Interviewer: The target is a quercetin dioxygenase-like cupin family protein from Deinococcaceae: MTDIDLLIEQARGPYTQAEISVVNDHAVSLSVFEGQYPWHRHPESDETFVCLRGCLVLEVEGQLEVRLQPGGVYTVPAGVAHRSRGEGRTANLSIGVRERVTEMLE

The starting binder is: GRKVYTLRQLGADTYEVKRDDITLLARIDDDGEVSLELDSGSVEPSPALLARVKDLVRIYAAFEGPAHDSKNPVRINNYPAAQ

Predicted complex (target, then binder):
Amino acid sequence: MTDIDLLIEQARGPYTQAEISVVNDHAVSLSVFEGQYPWHRHPESDETFVCLRGCLVLEVEGQLEVRLQPGGVYTVPAGVAHRSRGEGRTANLSIGVRERVTEMLE
Amino acid sequence: GRKVYTLRQLGADTYEVKRDDITLLARIDDDGEVSLELDSGSVEPSPALLARVKDLVRIYAAFEGPAHDSKNPVRINNYPAAQ
């Protein structure tokens, strides 16, 4: 059994990631962070975000930003560029294919 | 124009990074230091390109890299290099 609350309490540094579960070819990953991840996309796979703590802000190309409070869920479709930031110390799950291609955009 | 770097994880601490016709193999150590090896490409990558790829590998490993090959869900990866 995995205790997500305990993992969040134990996380140190500005960015912490843990793969907490695997189902079929998908992973459930925990992120605990402050700051911003740069623009990127996954050309062949969707990515679902679930906010657990703080406020996860997703900037999604071509639309208004998505703000997730704890309990909020949003899926970025394959090929759609996005970047994420946390307002304050933020924790989220991300769910997607475990082996994926990432295009970092500048 | 927009520059695109294509990344994927090859192993626990190893990554493939592609930019144009250049393919680099990256390894990140426990301190967040990245070493690069040119795998293929028609021109020698510039020092600026190599420095940028090292930064992107650190960022990717901190946020989007799969966990190390471990069955222990309490293992936390604290990468220092996210910008």

Designer: Every structure and binding change here is a model's prediction, not a measurement.

Interviewer: Would p.Arg52Asn with p.Ala67Tyr in the binder raise or lower binding?

Designer: Lower it, the prediction says. Helix residue Arg52 forms a salt bridge with target Glu106, which neutral asparagine cannot do, while loop residue Ala67 only grazes target Glu19. The variant cannot be placed reliably, so its contacts are unknown.

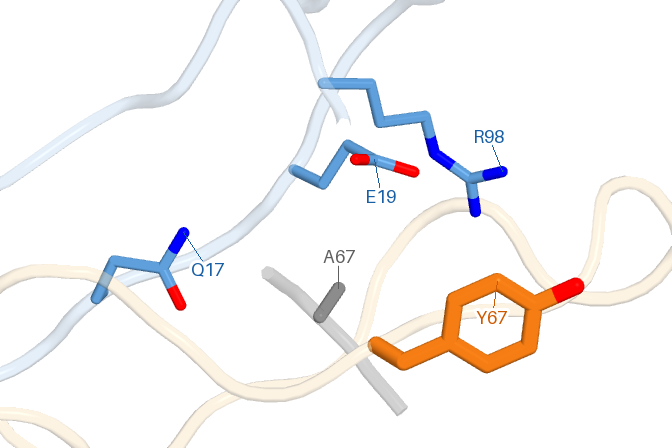
The p.Ala67Tyr replacement, overlaid on the parent's pose, with the old side chain gray, the new orange, and target Gln17, Glu19 and Arg98 blue. These views use one predicted model apiece and draw its polar contacts as dashes; the text follows the consensus of the predictions, so the two can differ.

Interviewer: Is p.Leu7Val with p.His68Arg worth making?

Designer: Probably; a gain is predicted, and this becomes the parent. Binder Val7 keeps the backbone hydrogen bond to target Thr102 but loses leucine's packing against target Met104. Neither residue at 68 steadily touches the target, so the contacts leave the gain unexplained.

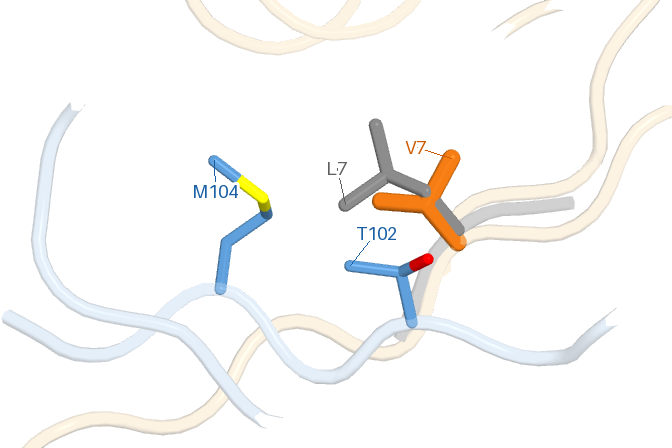
The p.Leu7Val replacement beside target Thr102 and Met104.

Interviewer: Is the p.Val7Phe variant worse than that parent?

Designer: No, it is predicted to be better and is carried forward. Phe7 keeps the backbone bond and reaches target Met104, although binder Leu56 loses that contact. An aromatic ring plausibly suits methionine's nonpolar side chain.

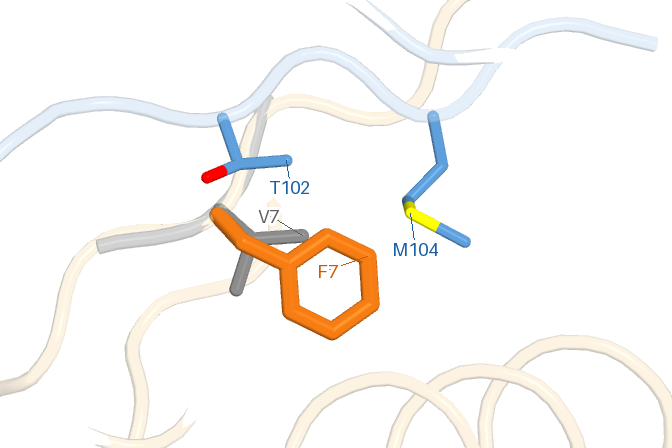
The p.Val7Phe replacement beside target Thr102 and Met104.

Interviewer: How is binding affected by p.Glu64Ser with p.Ile76Leu?

Designer: Negatively, in the model. Serine gives up Glu64's salt bridge to target Arg100 and hydrogen bonds to target Tyr37, His40 and His42. Leu76 adds packing against target Leu7 and Gln10, which apparently does not compensate.

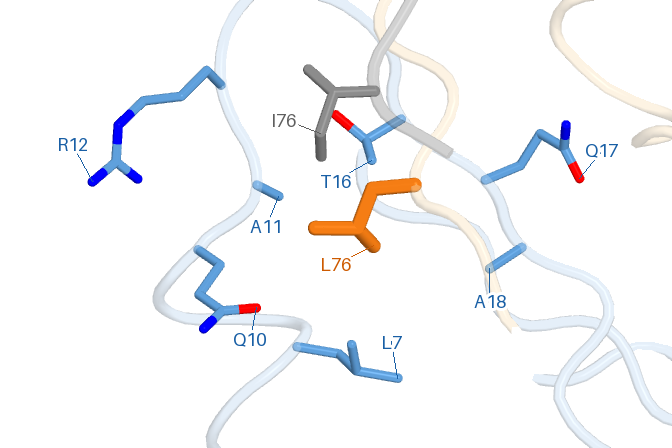
The p.Ile76Leu replacement among target Leu7, Gln10 and Thr16.

Interviewer: Which direction does binding move with p.Phe7Arg and p.Arg75Lys?

Designer: Sharply downward, as computed, with no trustworthy pose. Binder Arg75 only brushes the target in the parent, so I suspect the charge replacing the ring against target Met104, though the pair prevents assigning blame.

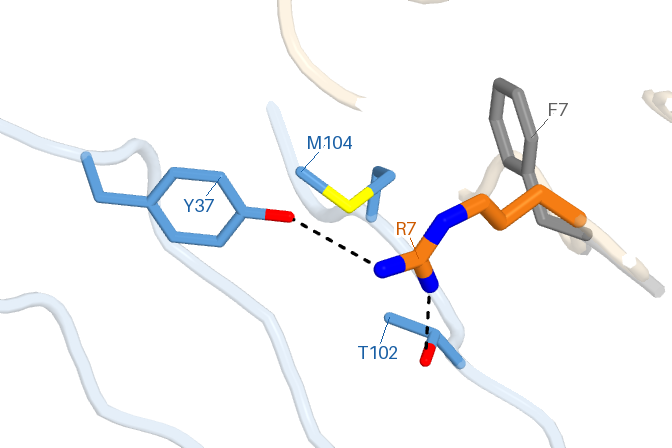
The p.Phe7Arg replacement near target Tyr37, Thr102 and Met104.

Interviewer: Do p.Arg52Tyr and p.Pro73Val make a weaker or stronger partner?

Designer: Much weaker, it appears from the prediction. Tyr52 still rests against target Glu106 but cannot pair with its charge. Position 73 hardly meets the target either way, though proline may help shape that binder loop.

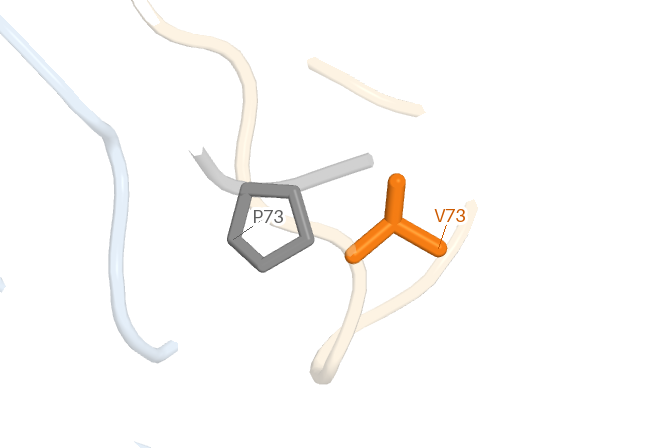
The p.Pro73Val replacement, with the parent overlaid on the new pose and no target residue close enough to draw.

Interviewer: Would p.Arg2Lys with p.Phe63Tyr raise or lower binding?

Designer: A large drop is expected. Lys2 gains a backbone bond to target Glu106 but loses arginine's salt bridge to target Glu61 and packing against target Leu105. Tyr63 stays against target Tyr15 and Tyr37, adding a hydrogen bond to the former.

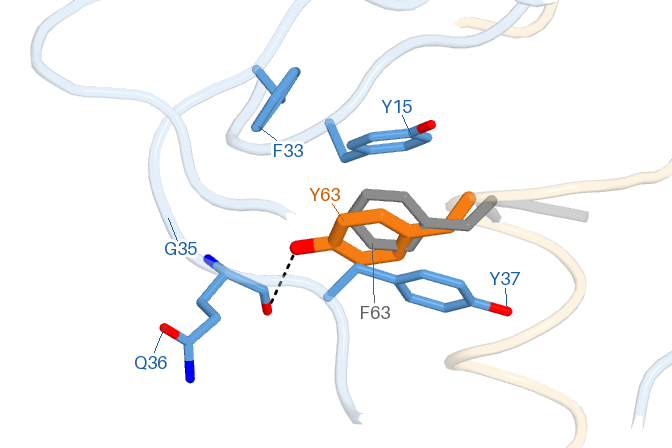
The p.Phe63Tyr replacement near target Tyr15, Phe33 and Tyr37.

Interviewer: What about p.Phe63Leu with p.Glu64Leu? Worth it?

Designer: Probably, yes. Predicted binding rises, making this the parent. Leu63 retains both target tyrosines and adds a backbone hydrogen bond with target Gln17. Leu64 trades glutamate's polar contacts for packing against target Pro38, His40 and Met104, and may relieve repulsion from target Glu47.

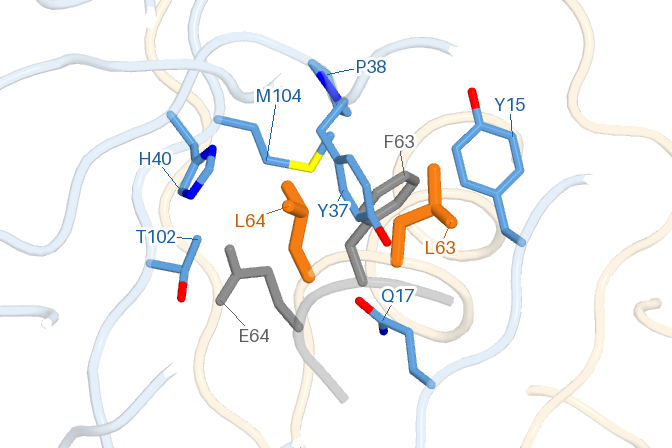
The p.Phe63Leu and p.Glu64Leu replacements among target Tyr15, Tyr37, Pro38, His40 and Met104.

Interviewer: Is the variant with p.Leu63Phe and p.Leu64Phe worse?

Designer: Yes, it is predicted to be worse. Both rings find packing around target Tyr37 and Pro38, but binder Leu56 and Ile59 lose target Met104. The extra bulk may disturb how the helix sits.

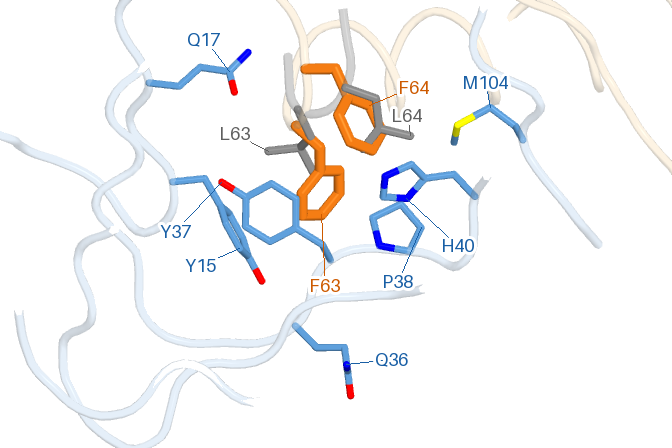
The p.Leu63Phe and p.Leu64Phe replacements among target Tyr15, Tyr37, Pro38 and Met104.

Interviewer: How do p.Ser40Pro and p.Leu63Phe affect binding?

Designer: Very negatively, by prediction. Phe63 only skims target Tyr15 and Gln17. Binder position 40 has no stable target contact before or after, but proline could distort its strand.

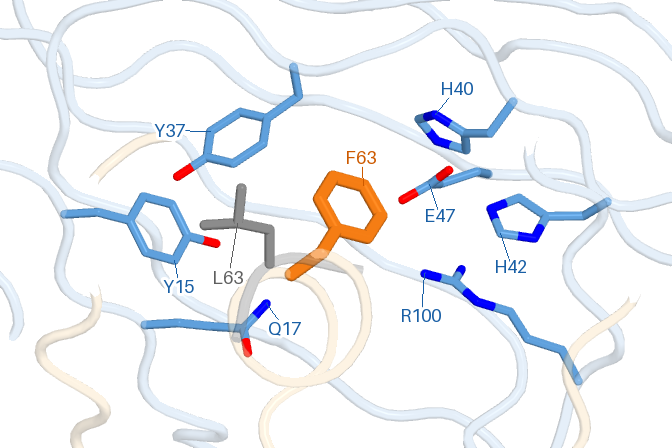
The p.Leu63Phe replacement near target Tyr15, Gln17 and Tyr37.

Interviewer: Which way does binding go with p.Leu63Ile and p.Ala67Asn?

Designer: Downward, in the model. Ile63 keeps both target tyrosines but loses the bond to target Gln17. In this parent, Ala67 nestles against target Gln17, Ala18 and Glu19; the larger, polar asparagine makes only glancing contact, perhaps fitting less well.

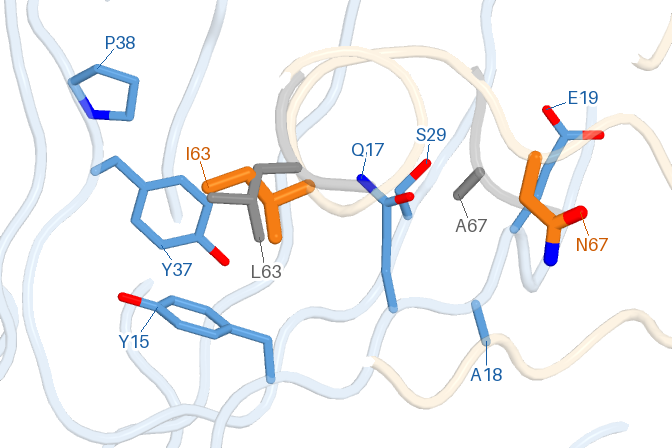
The p.Leu63Ile and p.Ala67Asn replacements near target Tyr15, Gln17, Glu19 and Tyr37.

Interviewer: Is the binder weaker or stronger with p.Ala67Leu and p.Arg68Lys?

Designer: Far weaker, as modelled. Alanine's packing disappears, as does Arg68's backbone bond to target Glu19, and Lys68 bonds to target Arg98 instead. The binder's Leu63 and Leu64 also lose some packing, suggesting a disturbance beyond the loop.

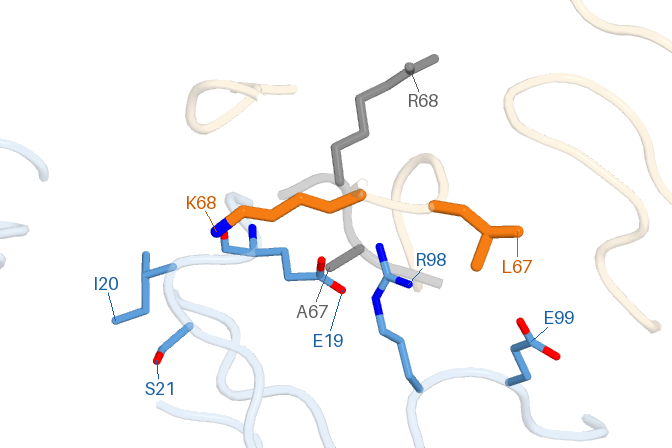
The p.Ala67Leu and p.Arg68Lys replacements near target Glu19 and Arg98, with the parent overlaid on the new pose.

Interviewer: Should p.Arg52Ile with p.Leu56Asn raise or lower binding?

Designer: Lower it greatly, the prediction says. No dependable pose emerges, but isoleucine cannot form the salt bridge to target Glu106, and polar asparagine seems a poor substitute for leucine against target Met104.

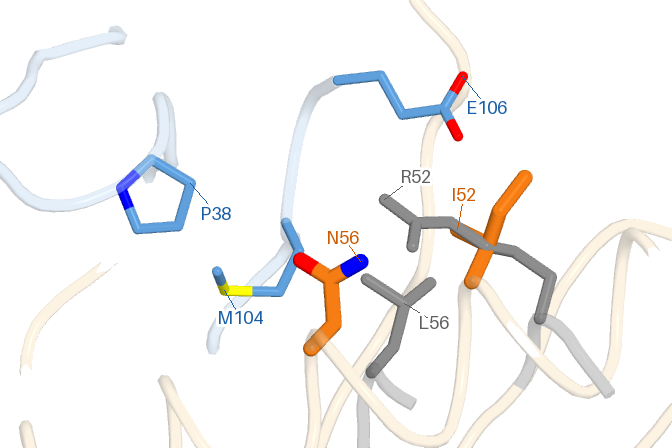
The p.Arg52Ile and p.Leu56Asn replacements near target Pro38, Met104 and Glu106.

Interviewer: Is p.Leu63Phe worthwhile by itself?

Designer: Probably not; binding is predicted to fall. The ring keeps target Tyr15 and Gln17 but loses target Tyr37. This isolates a preference for leucine, which may fit between the tyrosines more easily.

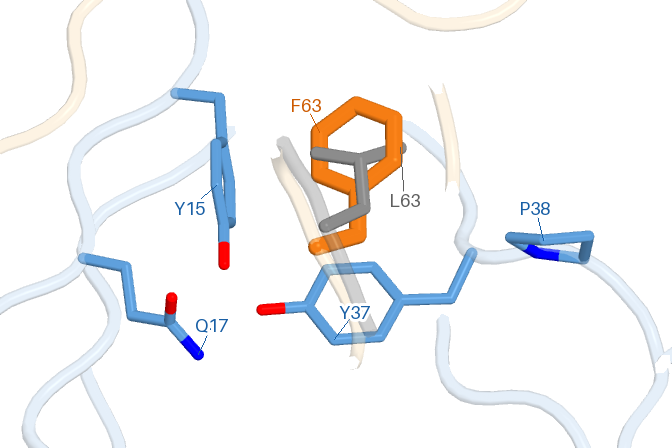
The p.Leu63Phe replacement beside target Tyr15, Gln17, Tyr37 and Pro38.

Interviewer: Is p.Leu64Glu alone worse than the parent?

Designer: Yes, its computed binding is worse. Glutamate recovers the salt bridge to target Arg100 but surrenders packing against target Pro38, His40 and Met104. Nonpolar contact appears more valuable here.

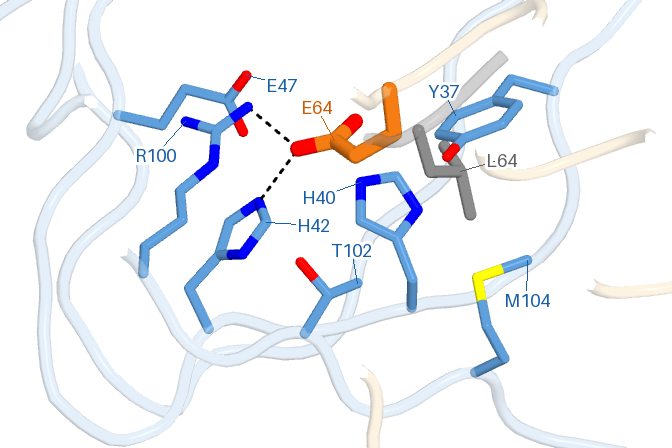
The p.Leu64Glu replacement among target His40, Glu47, Arg100 and Met104.

Interviewer: How is binding affected by p.Lys3Asn with p.Tyr79Phe?

Designer: It isn't, really, in the prediction, so the parent stays. Asn3 keeps the bond to target Glu106, which uses only backbone atoms. Phe79 loses tyrosine's contact with target Tyr15, and the pose shifts.

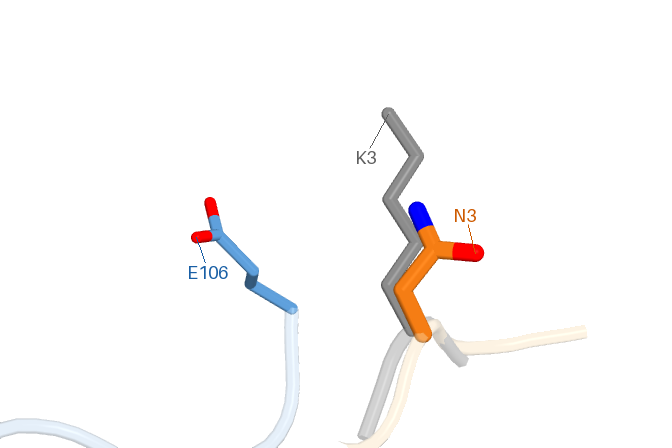
The p.Lys3Asn replacement beside target Glu106.

Interviewer: Where does binding move with p.Arg2Asn and p.Asn77Met?

Designer: Downward, as computed. Asn2 and Met77 form backbone bonds with target Glu106 and Tyr15 respectively. Those may not repay losing arginine's salt bridge to target Glu61 and its packing against target Leu105 and Glu106.

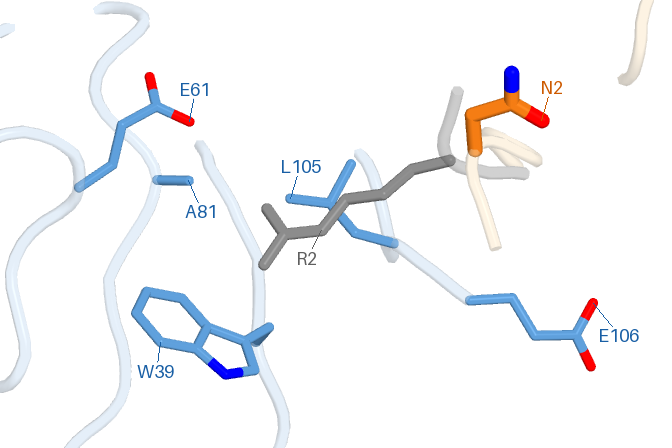
The p.Arg2Asn replacement near target Glu61, Leu105 and Glu106.

Interviewer: Is the p.Phe7Leu variant a weaker or stronger partner?

Designer: Much weaker, the model suggests. Leucine keeps both the backbone bond to target Thr102 and packing against target Met104, so the contacts do not explain the drop. The ring may simply cover that surface better.

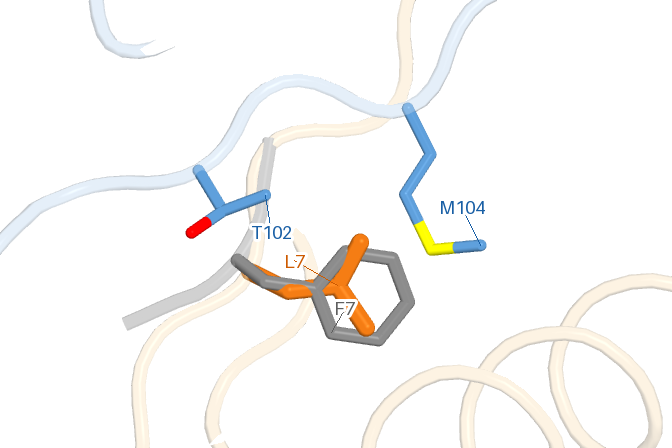
The p.Phe7Leu replacement beside target Thr102 and Met104.

Interviewer: Would p.Arg2Lys with p.Ala62Lys raise or lower binding?

Designer: A steep fall is predicted. Ala62 only grazes target Gln17, whereas Lys62 packs and hydrogen bonds with target Tyr15. Lys2, however, loses target Glu61 and Leu105, hinting that charge alone cannot replace arginine's reach and shape.

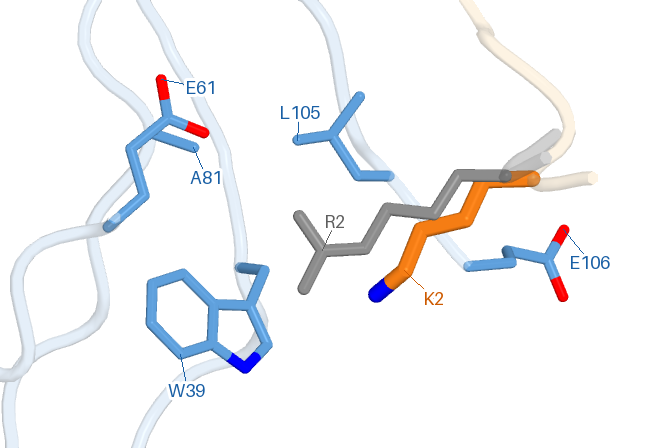
The p.Arg2Lys replacement near target Glu61, Leu105 and Glu106.

Interviewer: Which design comes out best overall?

Designer: The one carrying p.Leu7Phe, p.Phe63Leu, p.Glu64Leu and p.His68Arg relative to the start. Its predicted binding is far better, and its interface is confidently modelled: GRKVYTFRQLGADTYEVKRDDITLLARIDDDGEVSLELDSGSVEPSPALLARVKDLVRIYAALLGPARDSKNPVRINNYPAAQ

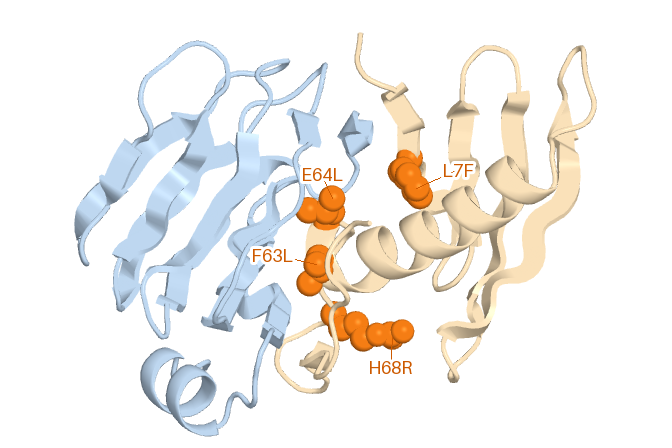
The final complex, with the target pale blue, the binder pale orange and side chains differing from the start as orange spheres.

Interviewer: What does this target want from a binder?

Designer: The predictions favor backbone pairing along two target stretches: binder residues 3, 5 and 7 with target Glu106, Met104 and Thr102, and binder residues 68, 70, 74 and 76 along target Tyr15 to Glu19. They also favor nonpolar packing around target Met104, from binder Phe7, Leu56, Ile59, Tyr60 and Leu64, with binder Leu63 against target Tyr15 and Tyr37.

Single replacements support phenylalanine at binder position 7 and leucine at 63 and 64. Paired replacements suggest, less firmly, keeping arginines at 2 and 52 for target Glu61 and Glu106, and a small alanine at 67. In the binder, the predictions argue against smaller or charged residues at 7, rings at 63 and glutamate at 64, and more tentatively against bulk at 67, a polar residue at 56 or proline at 40.